Antibody Fv designs against a bacterial toxin-antitoxin translational repressor

Target, the cytotoxic translational repressor of a toxin-antitoxin stability system: MNWTIKITNKAAKQVDKLPKSAKATLLLLLRDIERNGPSTSGSWKNYGKLKGMIGDKRHCHLMKGKPTYVCCWEVIDKQVKLIEVYYVGTHEKAPY

Starting antibody Fv, heavy and light variable domains: VH: EVQLVESGGGVVQPGGSLRLSCAASGFTSNTLLMSWIRQAPGKGLEWVSGIALVRSLIYYRDSVKGRFTISRDNSRKTLYLQMNSLRAEDTAVYYCARDELHEDGDFYLDYWGQGTTVTVSS VL: DIVMTQTPLSLPVTPGEPASISCRSNQDLGIDDDFDSIEWYLQKPGQSPRLLIYKVSNRFSGVPDRFSGSGAGTDFTLRISRVEAEDVGVYYCMQDNLFRSTFGQGTKVDIK

Computed backbone of the complex, before any changes:
Amino acid sequence: MNWTIKITNKAAKQVDKLPKSAKATLLLLLRDIERNGPSTSGSWKNYGKLKGMIGDKRHCHLMKGKPTYVCCWEVIDKQVKLIEVYYVGTHEKAPY
Amino acid sequence: EVQLVESGGGVVQPGGSLRLSCAASGFTSNTLLMSWIRQAPGKGLEWVSGIALVRSLIYYRDSVKGRFTISRDNSRKTLYLQMNSLRAEDTAVYYCARDELHEDGDFYLDYWGQGTTVTVSS
Amino acid sequence: DIVMTQTPLSLPVTPGEPASISCRSNQDLGIDDDFDSIEWYLQKPGQSPRLLIYKVSNRFSGVPDRFSGSGAGTDFTLRISRVEAEDVGVYYCMQDNLFRSTFGQGTKVDIK
Repeated sequence: MNWTIKITNKAAKQVDKLPKSAKATLLLLLRDIERNGPSTSGSWKNYGKLKGMIGDKRHCHLMKGKPTYVCCWEVIDKQVKLIEVYYVGTHEKAPY
Repeated sequence: EVQLVESGGGVVQPGGSLRLSCAASGFTSNTLLMSWIRQAPGKGLEWVSGIALVRSLIYYRDSVKGRFTISRDNSRKTLYLQMNSLRAEDTAVYYCARDELHEDGDFYLDYWGQGTTVTVSS
Repeated sequence: DIVMTQTPLSLPVTPGEPASISCRSNQDLGIDDDFDSIEWYLQKPGQSPRLLIYKVSNRFSGVPDRFSGSGAGTDFTLRISRVEAEDVGVYYCMQDNLFRSTFGQGTKVDIK
């Protein structure tokens, strides 16, 4: 029923460096994904699929500002309901 | 109605192991962030470890890293702390606490357990 | 690594008089509604800690209005406008970064 969320070691270290409000937003985003899946509701800012990449990769903004922070995840397997967060950091350095 | 209850404390020799548990009751959903906080006799509060709802998000204070393992069972709403290679300086009351979204959009440690005592002595 | 330093560590008080506790961080914490991280806790004798103040200055539900918090940058203060007997205990500031939270050393408030 609920989705399983994994996070890469690199992304976990990136989470540790976030400002508090971005960490808080990330925690709420991941709870929403666990409950409702990787196609988040319209309430998440700048949600989208990432075109031109290998795999089903998606992103959204965690907060606006200078800098803007984003979270990127991949839908690994829809049948077993698995996603992996592979980037959490500034929009400028995002791998897309 | 909302309650956190720690258990698993005891007396152990240096180098020994203990597993602490924190059972949450009266909550309607899993807590976004849970923490262990300890207090040595006559000393102040010290954050030990935290774990998010995404169980791969785990953080430790440096002095326990590699010796302690935090985990959670979301189906049982239970938080754990496996403590290995215990030292005299780990003697403390261990509290669990939750850091959850409040209605005004803020997070803070709104519920604390009663604590469980760990004594490491020869 | 954030370090929170409280002064004084021991604060004997006379009931009815004001009290003030300082908490300083070794790093600028960037205080505003979206980022602030300072909380104050009271541990009464024989009890678990309880939240008094969050986000520097917000009183938690049920906390008397004689308690107030203030501060910015590296310097934060908890004030009790008129100390009462039930206010005895150890007061802790905490930098709450959701992970890696850091407590001050505590300030023991006691009646003279």

The site was a largely helical face of the target. The starting heavy chain reached from the target's Ile5 and Ile7 strand across Val15 and Asp16 to Leu28 and Arg31, while the light chain lay around Lys20 and Lys23. Numbering is sequential along each chain, with no antibody scheme applied. All structures and outcomes here were computed predictions, untested by experiment. Each candidate was made from, and compared with, the best design so far, called the parent.

The first candidate carried heavy-chain valine 54 to arginine, which was predicted to worsen binding. The valine had rested against the target's Ile5 and Leu30, whereas the arginine lay against Glu34 without forming a salt bridge. A long, charged side chain was probably a poor substitute on that hydrophobic patch. The edit was dropped.

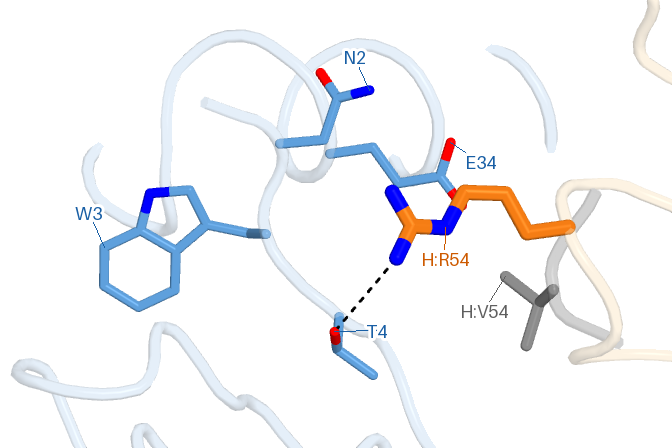
Heavy-chain valine 54 to arginine with target Asn2, Trp3, Thr4 and Glu34, the old binder laid onto the new pose (old side chain gray, new orange, target residues blue). The close-ups each come from a single predicted structure, whose polar contacts are dashed; the description keeps to bonds found in a majority of the models.

Binding was evaluated for heavy-chain leucine 53 to serine, arginine 55 to serine and aspartate 99 to tyrosine, which together helped it in the model. Position 53 gave up its contact with the target's Arg31, and the other two had no steady contact before or after. The gains appeared elsewhere: light-chain Phe35 met the target's Leu18 and formed a backbone hydrogen bond with Lys20, which light-chain Asp96 now also leaned on. The Fv may have settled differently, though no single edit could be credited. This candidate became the parent.

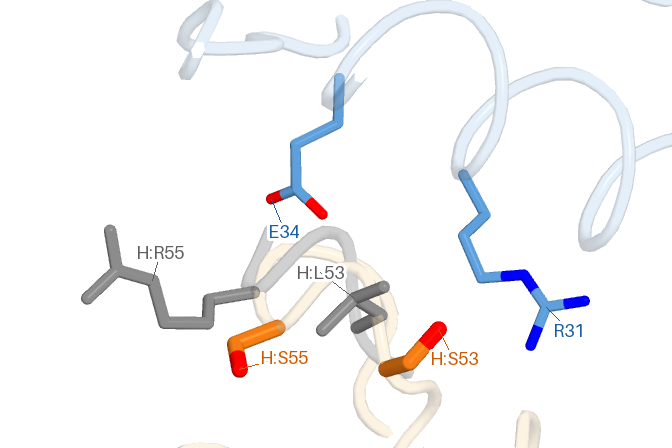
Heavy-chain leucine 53 to serine and arginine 55 to serine, with target Arg31 and Glu34.

With heavy-chain leucine 32 to isoleucine, serine 56 to asparagine and leucine 57 to alanine, the predicted hold on the target loosened greatly. Of the target's Leu27, Leu28 and Arg31, position 32 kept only Leu27. Position 56 lost its faint touch on the target's strand, and position 57 no longer reached Ile7 or Val15. Lost hydrophobic contact was a likely cause, and the parent stayed.

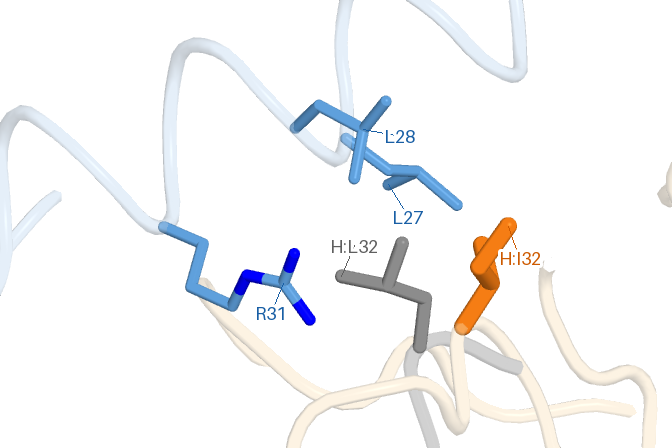
Heavy-chain leucine 32 to isoleucine, with target Leu27, Leu28 and Arg31.

Next came heavy-chain valine in place of phenylalanine 107, which left predicted binding about the same. The smaller side chain lost the target's Ala24 and Leu27, but the backbone hydrogen bond to Lys20 survived. The ring therefore seemed dispensable. The parent was retained.

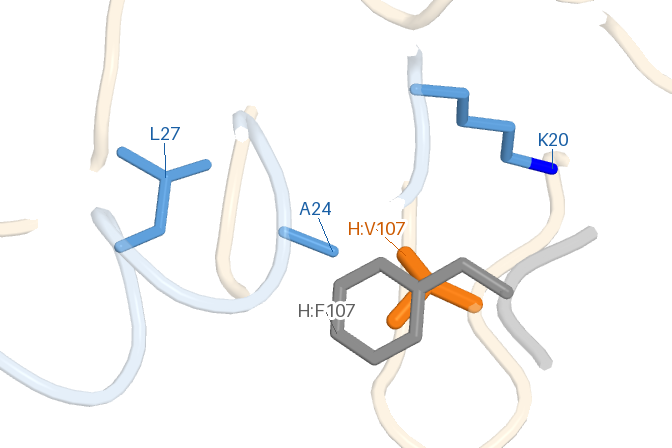
Heavy-chain phenylalanine 107 to valine, with target Lys20, Ala24 and Leu27.

Heavy-chain leucine 33 to valine was evaluated and was predicted to help binding. Either residue only grazed the target's Leu27. Nearby, however, heavy-chain Ala52, Val54 and Ser55 gained contacts with the target's Leu27, Glu34 and Ile5 respectively, while heavy-chain Leu32 lost Leu28 and Arg31. The shorter side chain may have let the CDR-H2 loop sit closer. The edit was carried forward.

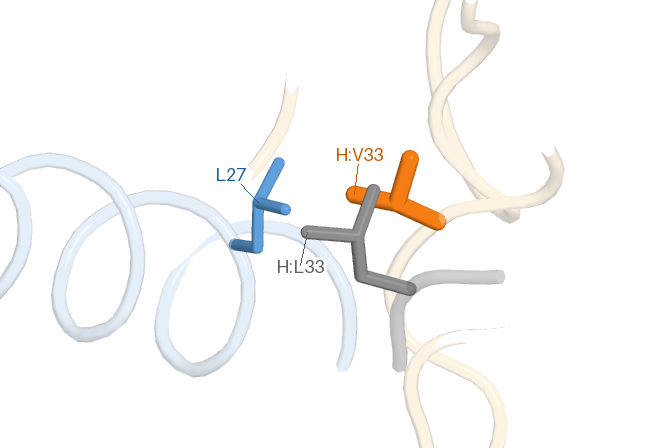
Heavy-chain leucine 33 to valine, with target Leu27.

With heavy-chain tyrosine 59 to glutamine, light-chain phenylalanine 35 to serine and light-chain leucine 98 to tyrosine, the modelled hold became much weaker. Heavy-chain Tyr59 had lain against the target's Ala12 and Asp16 and hydrogen bonded to their backbone; glutamine only brushed Asp16. Light-chain Ser35 lost the target's Lys20 and Ser21. Light-chain Tyr98 added Lys20 and Leu27 to its contacts, but that apparently could not offset the two lost rings. None was kept.

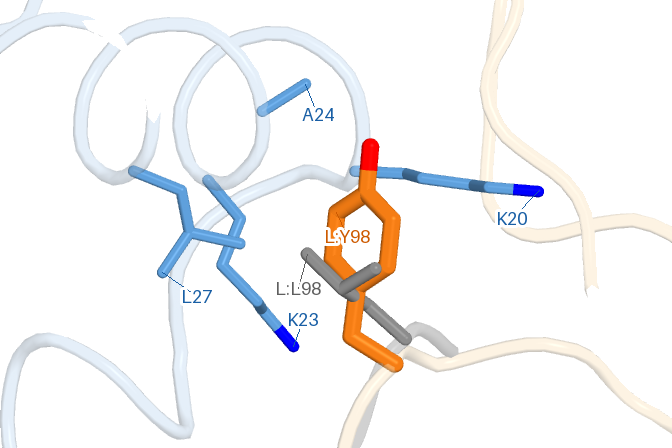
Light-chain leucine 98 to tyrosine, with target Lys20, Lys23, Ala24 and Leu27.

Another candidate carried light-chain serine 101 to asparagine, which tended to leave computed binding alone. Neither small polar residue made steady contact with the target. The CDR-L1 loop gained backbone hydrogen bonds to the target's Lys20 without evident benefit, and the parent stood.

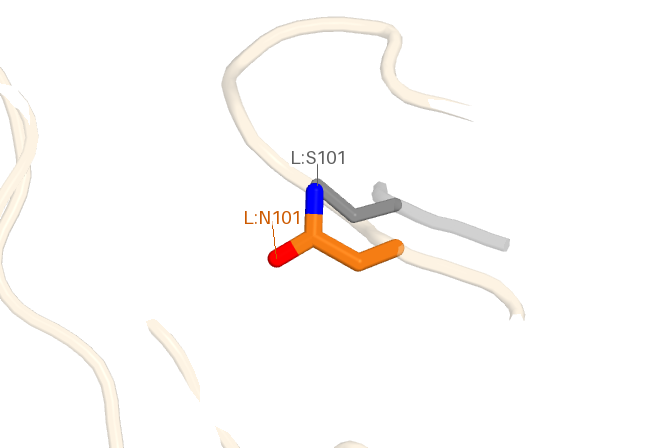
Light-chain serine 101 to asparagine, with no target residue near enough to draw.

Binding was evaluated for heavy-chain alanine 52 to valine, serine 55 to arginine and histidine 102 to arginine, which hurt it badly in the prediction. Position 52 still met the target's Leu27, and position 102 remained out of contact. Arginine at 55 lost the serine's fit against the target's Ile5 and Ile7, and heavy-chain Tyr59 came away from Ala12. Extra bulk, or added positive charge facing a basic target, may have displaced the loop. The set was discarded.

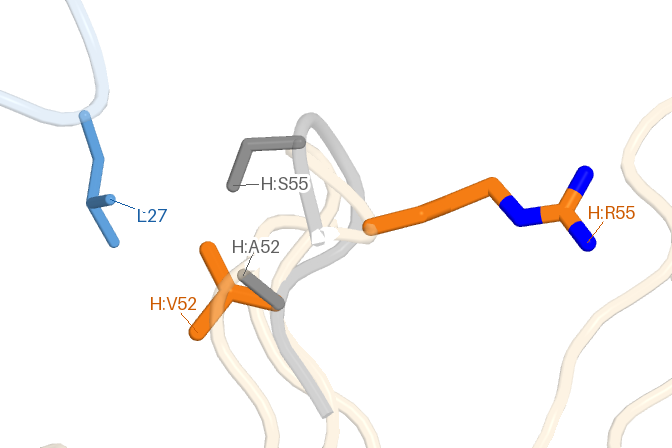
Heavy-chain serine 55 to arginine and alanine 52 to valine with target Leu27, the old binder laid onto the new pose.

With heavy-chain serine 55 to asparagine and tyrosine 59 to valine, the expected hold slackened sharply. The asparagine lost the target's Ile5 and Ile7. The valine, short and lacking a hydroxyl, could not reproduce the tyrosine's hydrogen bonds and scarcely reached Asp16. Either loss could have mattered, and neither edit was kept.

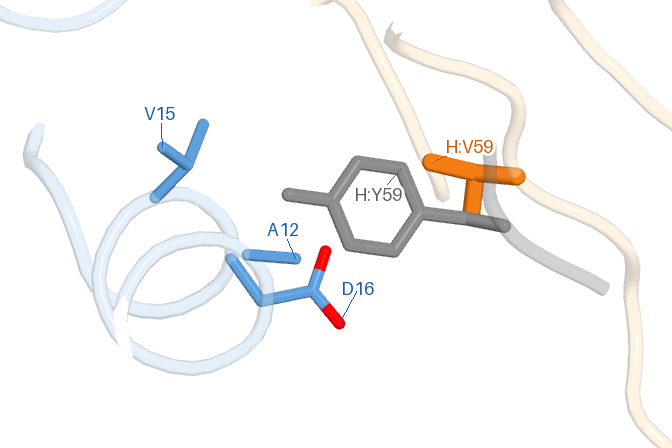
Heavy-chain tyrosine 59 to valine, with target Ala12, Val15 and Asp16.

Heavy-chain serine 56 to asparagine was then paired with heavy-chain phenylalanine 107 to valine, which improved predicted binding. The asparagine preserved a hydrogen bond to the backbone of the target's Ile7 and added contact with Lys6. The valine traded side-chain contact with the target's Lys20 and Ala24 for a backbone hydrogen bond to Lys20. Its earlier neutral result hinted that the asparagine contributed, but that was on a different parent. Both edits entered the new parent.

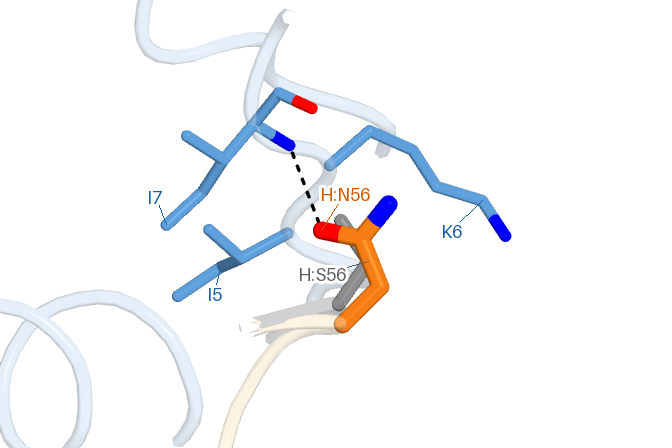
Heavy-chain serine 56 to asparagine, with target Ile5, Lys6 and Ile7.

Binding was evaluated for heavy-chain leucine 57 to alanine alone, which was predicted to hurt it greatly. The leucine had filled a hydrophobic patch formed by the target's Ile7, Ala12 and Val15, and a methyl group reached none of them. Heavy-chain Ser55 and Asn56 also lost contacts with the target's strand, suggesting that the leucine anchored the loop. The parent kept it.

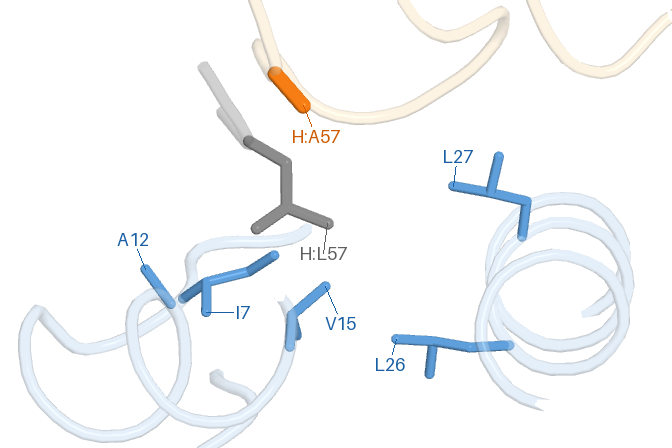
Heavy-chain leucine 57 to alanine, with target Ile7, Ala12, Val15, Leu26 and Leu27.

With heavy-chain tyrosine 108 to histidine, the modelled hold was essentially unchanged. Both rings only skimmed the target's Lys20, so little seemed at stake. A salt bridge appeared between that lysine and light-chain Glu39 without shifting the outcome, and the edit was not adopted.

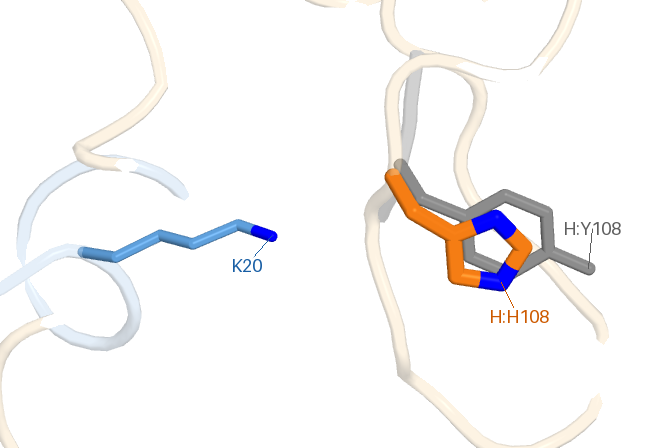
Heavy-chain tyrosine 108 to histidine, with target Lys20.

A further candidate combined heavy-chain serine 55 to arginine, light-chain phenylalanine 35 to tryptophan and light-chain arginine 100 to serine, which made predicted binding far worse. The tryptophan kept the phenylalanine's contacts and added the target's Lys17. Heavy-chain Arg55 again lost the target's Ile5 and Ile7, light-chain Ser100 could not replace the salt bridge to Asp16, and heavy-chain Tyr59 lost its bonds to the target backbone. These losses plausibly accounted for the decline. The parent stayed.

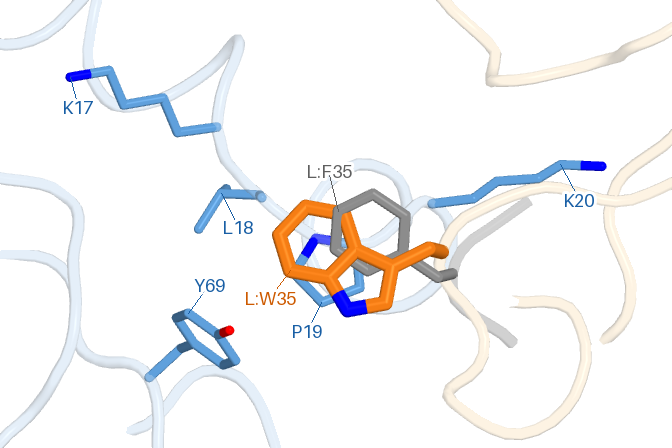
Light-chain phenylalanine 35 to tryptophan, with target Lys17, Leu18, Pro19, Lys20 and Tyr69.

Light-chain phenylalanine 35 to tryptophan was evaluated by itself and neither helped nor hurt computed binding. Either ring lay on the target's Leu18 and Pro19, with the same backbone hydrogen bond to Lys20. This pointed to the other two edits as the likelier trouble in the previous candidate. The phenylalanine was retained.

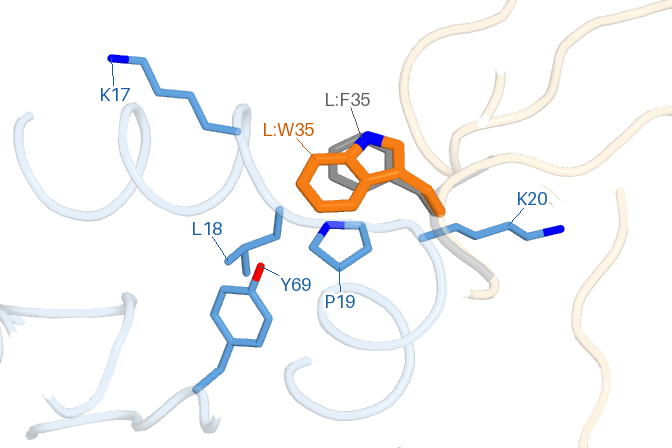
Light-chain phenylalanine 35 to tryptophan alone, with target Lys17, Leu18, Pro19, Lys20 and Tyr69.

With heavy-chain serine 29 to proline and light-chain leucine 98 to threonine, the predicted hold loosened markedly. The proline kept the backbone hydrogen bond to the target's Arg31. The threonine left the leucine's seat on the target's Lys23 and Ala24, touching Lys17 and bonding to Lys23 through its backbone instead. Heavy-chain Asn56 and Tyr59 lost hydrogen bonds too, suggesting a shifted pose that either edit might have caused. Both were dropped.

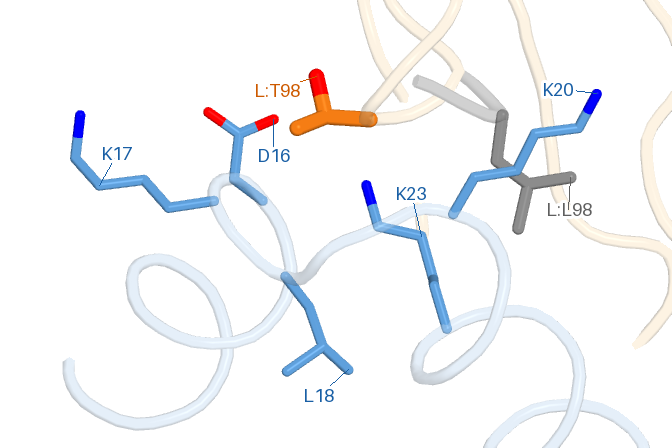
Light-chain leucine 98 to threonine with target Asp16, Lys17, Leu18, Lys20 and Lys23, the old binder laid onto the new pose.

Then came heavy-chain valine 107 to glutamate, which was expected to worsen binding considerably. Despite its opposite charge, the glutamate formed no salt bridge with the target's Lys20, and the backbone hydrogen bond disappeared. Since phenylalanine and valine were both tolerated, this spot probably suited a nonpolar side chain better than a carboxylate, which is costly to shield from water. The valine remained.

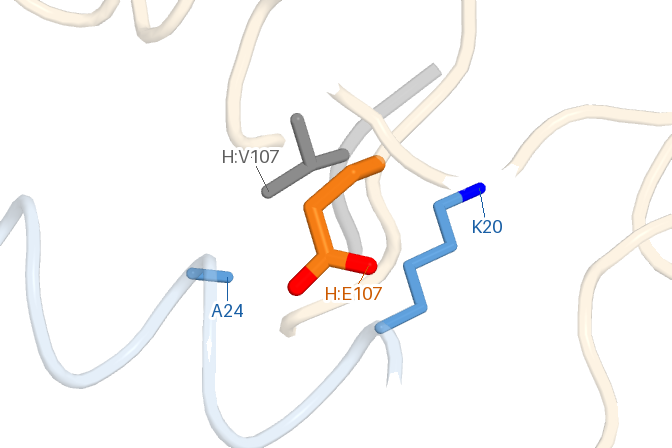
Heavy-chain valine 107 to glutamate, with target Lys20 and Ala24.

Binding was evaluated for heavy-chain leucine 57 to alanine with light-chain aspartate 34 to tyrosine, which hurt it severely in the model. The alanine again vacated the target's Ile7, Ala12 and Val15. The tyrosine exchanged a backbone hydrogen bond with the target's Ser21 for contact with Met63. Because the alanine alone had caused a large predicted loss, the tyrosine's own effect remained unclear. Neither was kept.

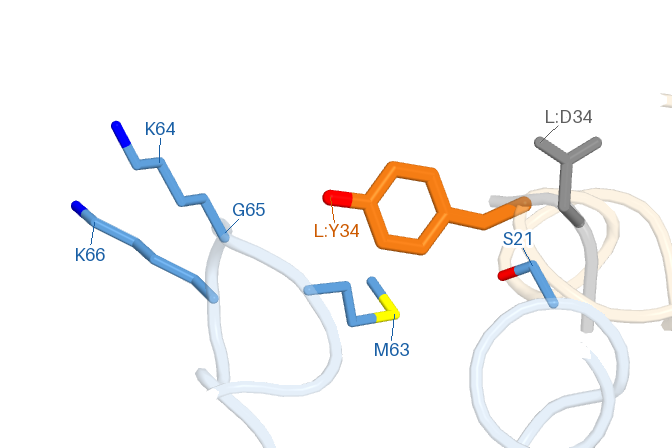
Light-chain aspartate 34 to tyrosine, with target Ser21, Met63, Lys64, Gly65 and Lys66.

The best design overall carried six heavy-chain edits: leucine 33 to valine, leucine 53 to serine, arginine 55 to serine, serine 56 to asparagine, aspartate 99 to tyrosine and phenylalanine 107 to valine. It was predicted to bind far better than the start, with a confidently modelled interface.

Its sequence: VH: EVQLVESGGGVVQPGGSLRLSCAASGFTSNTLVMSWIRQAPGKGLEWVSGIASVSNLIYYRDSVKGRFTISRDNSRKTLYLQMNSLRAEDTAVYYCARYELHEDGDVYLDYWGQGTTVTVSS VL: DIVMTQTPLSLPVTPGEPASISCRSNQDLGIDDDFDSIEWYLQKPGQSPRLLIYKVSNRFSGVPDRFSGSGAGTDFTLRISRVEAEDVGVYYCMQDNLFRSTFGQGTKVDIK

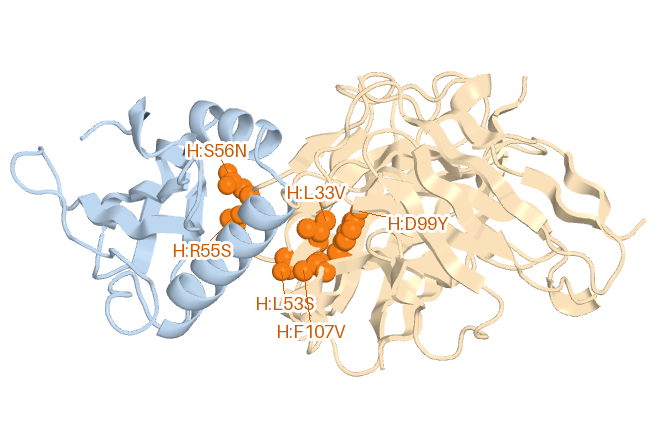
The final complex, with the target pale blue, the binder pale orange and side chains that differ from the start as orange spheres.

For this target, the predictions favored a closely seated CDR-H2 loop. The clearest requirement was a hydrophobic side chain with leucine's reach at heavy-chain 57, against the target's Ile7, Ala12 and Val15. Around it, the heavy chain did best with valine at 33 and 54, a small serine at 55, asparagine at 56 bonding to the target's strand, and tyrosine at 59 bonding to the backbone of Ala12 and Asp16. On the light chain, the favored design had an aromatic ring at 35 over the target's Leu18 and Pro19, leucine at 98 on Lys23 and Ala24, and arginine at 100 paired with Asp16. Support for heavy-chain 55, 56 and 59 and light-chain 98 and 100 came only from combined edits and was less certain.

Heavy-chain 107 accepted either nonpolar residue tried, and heavy-chain 108 and light-chain 101 tolerated conservative swaps. The predictions argued against shortening heavy-chain Leu57, placing arginine at heavy-chain 54 or, less certainly, 55, and putting glutamate at heavy-chain 107 merely because a target lysine lay nearby.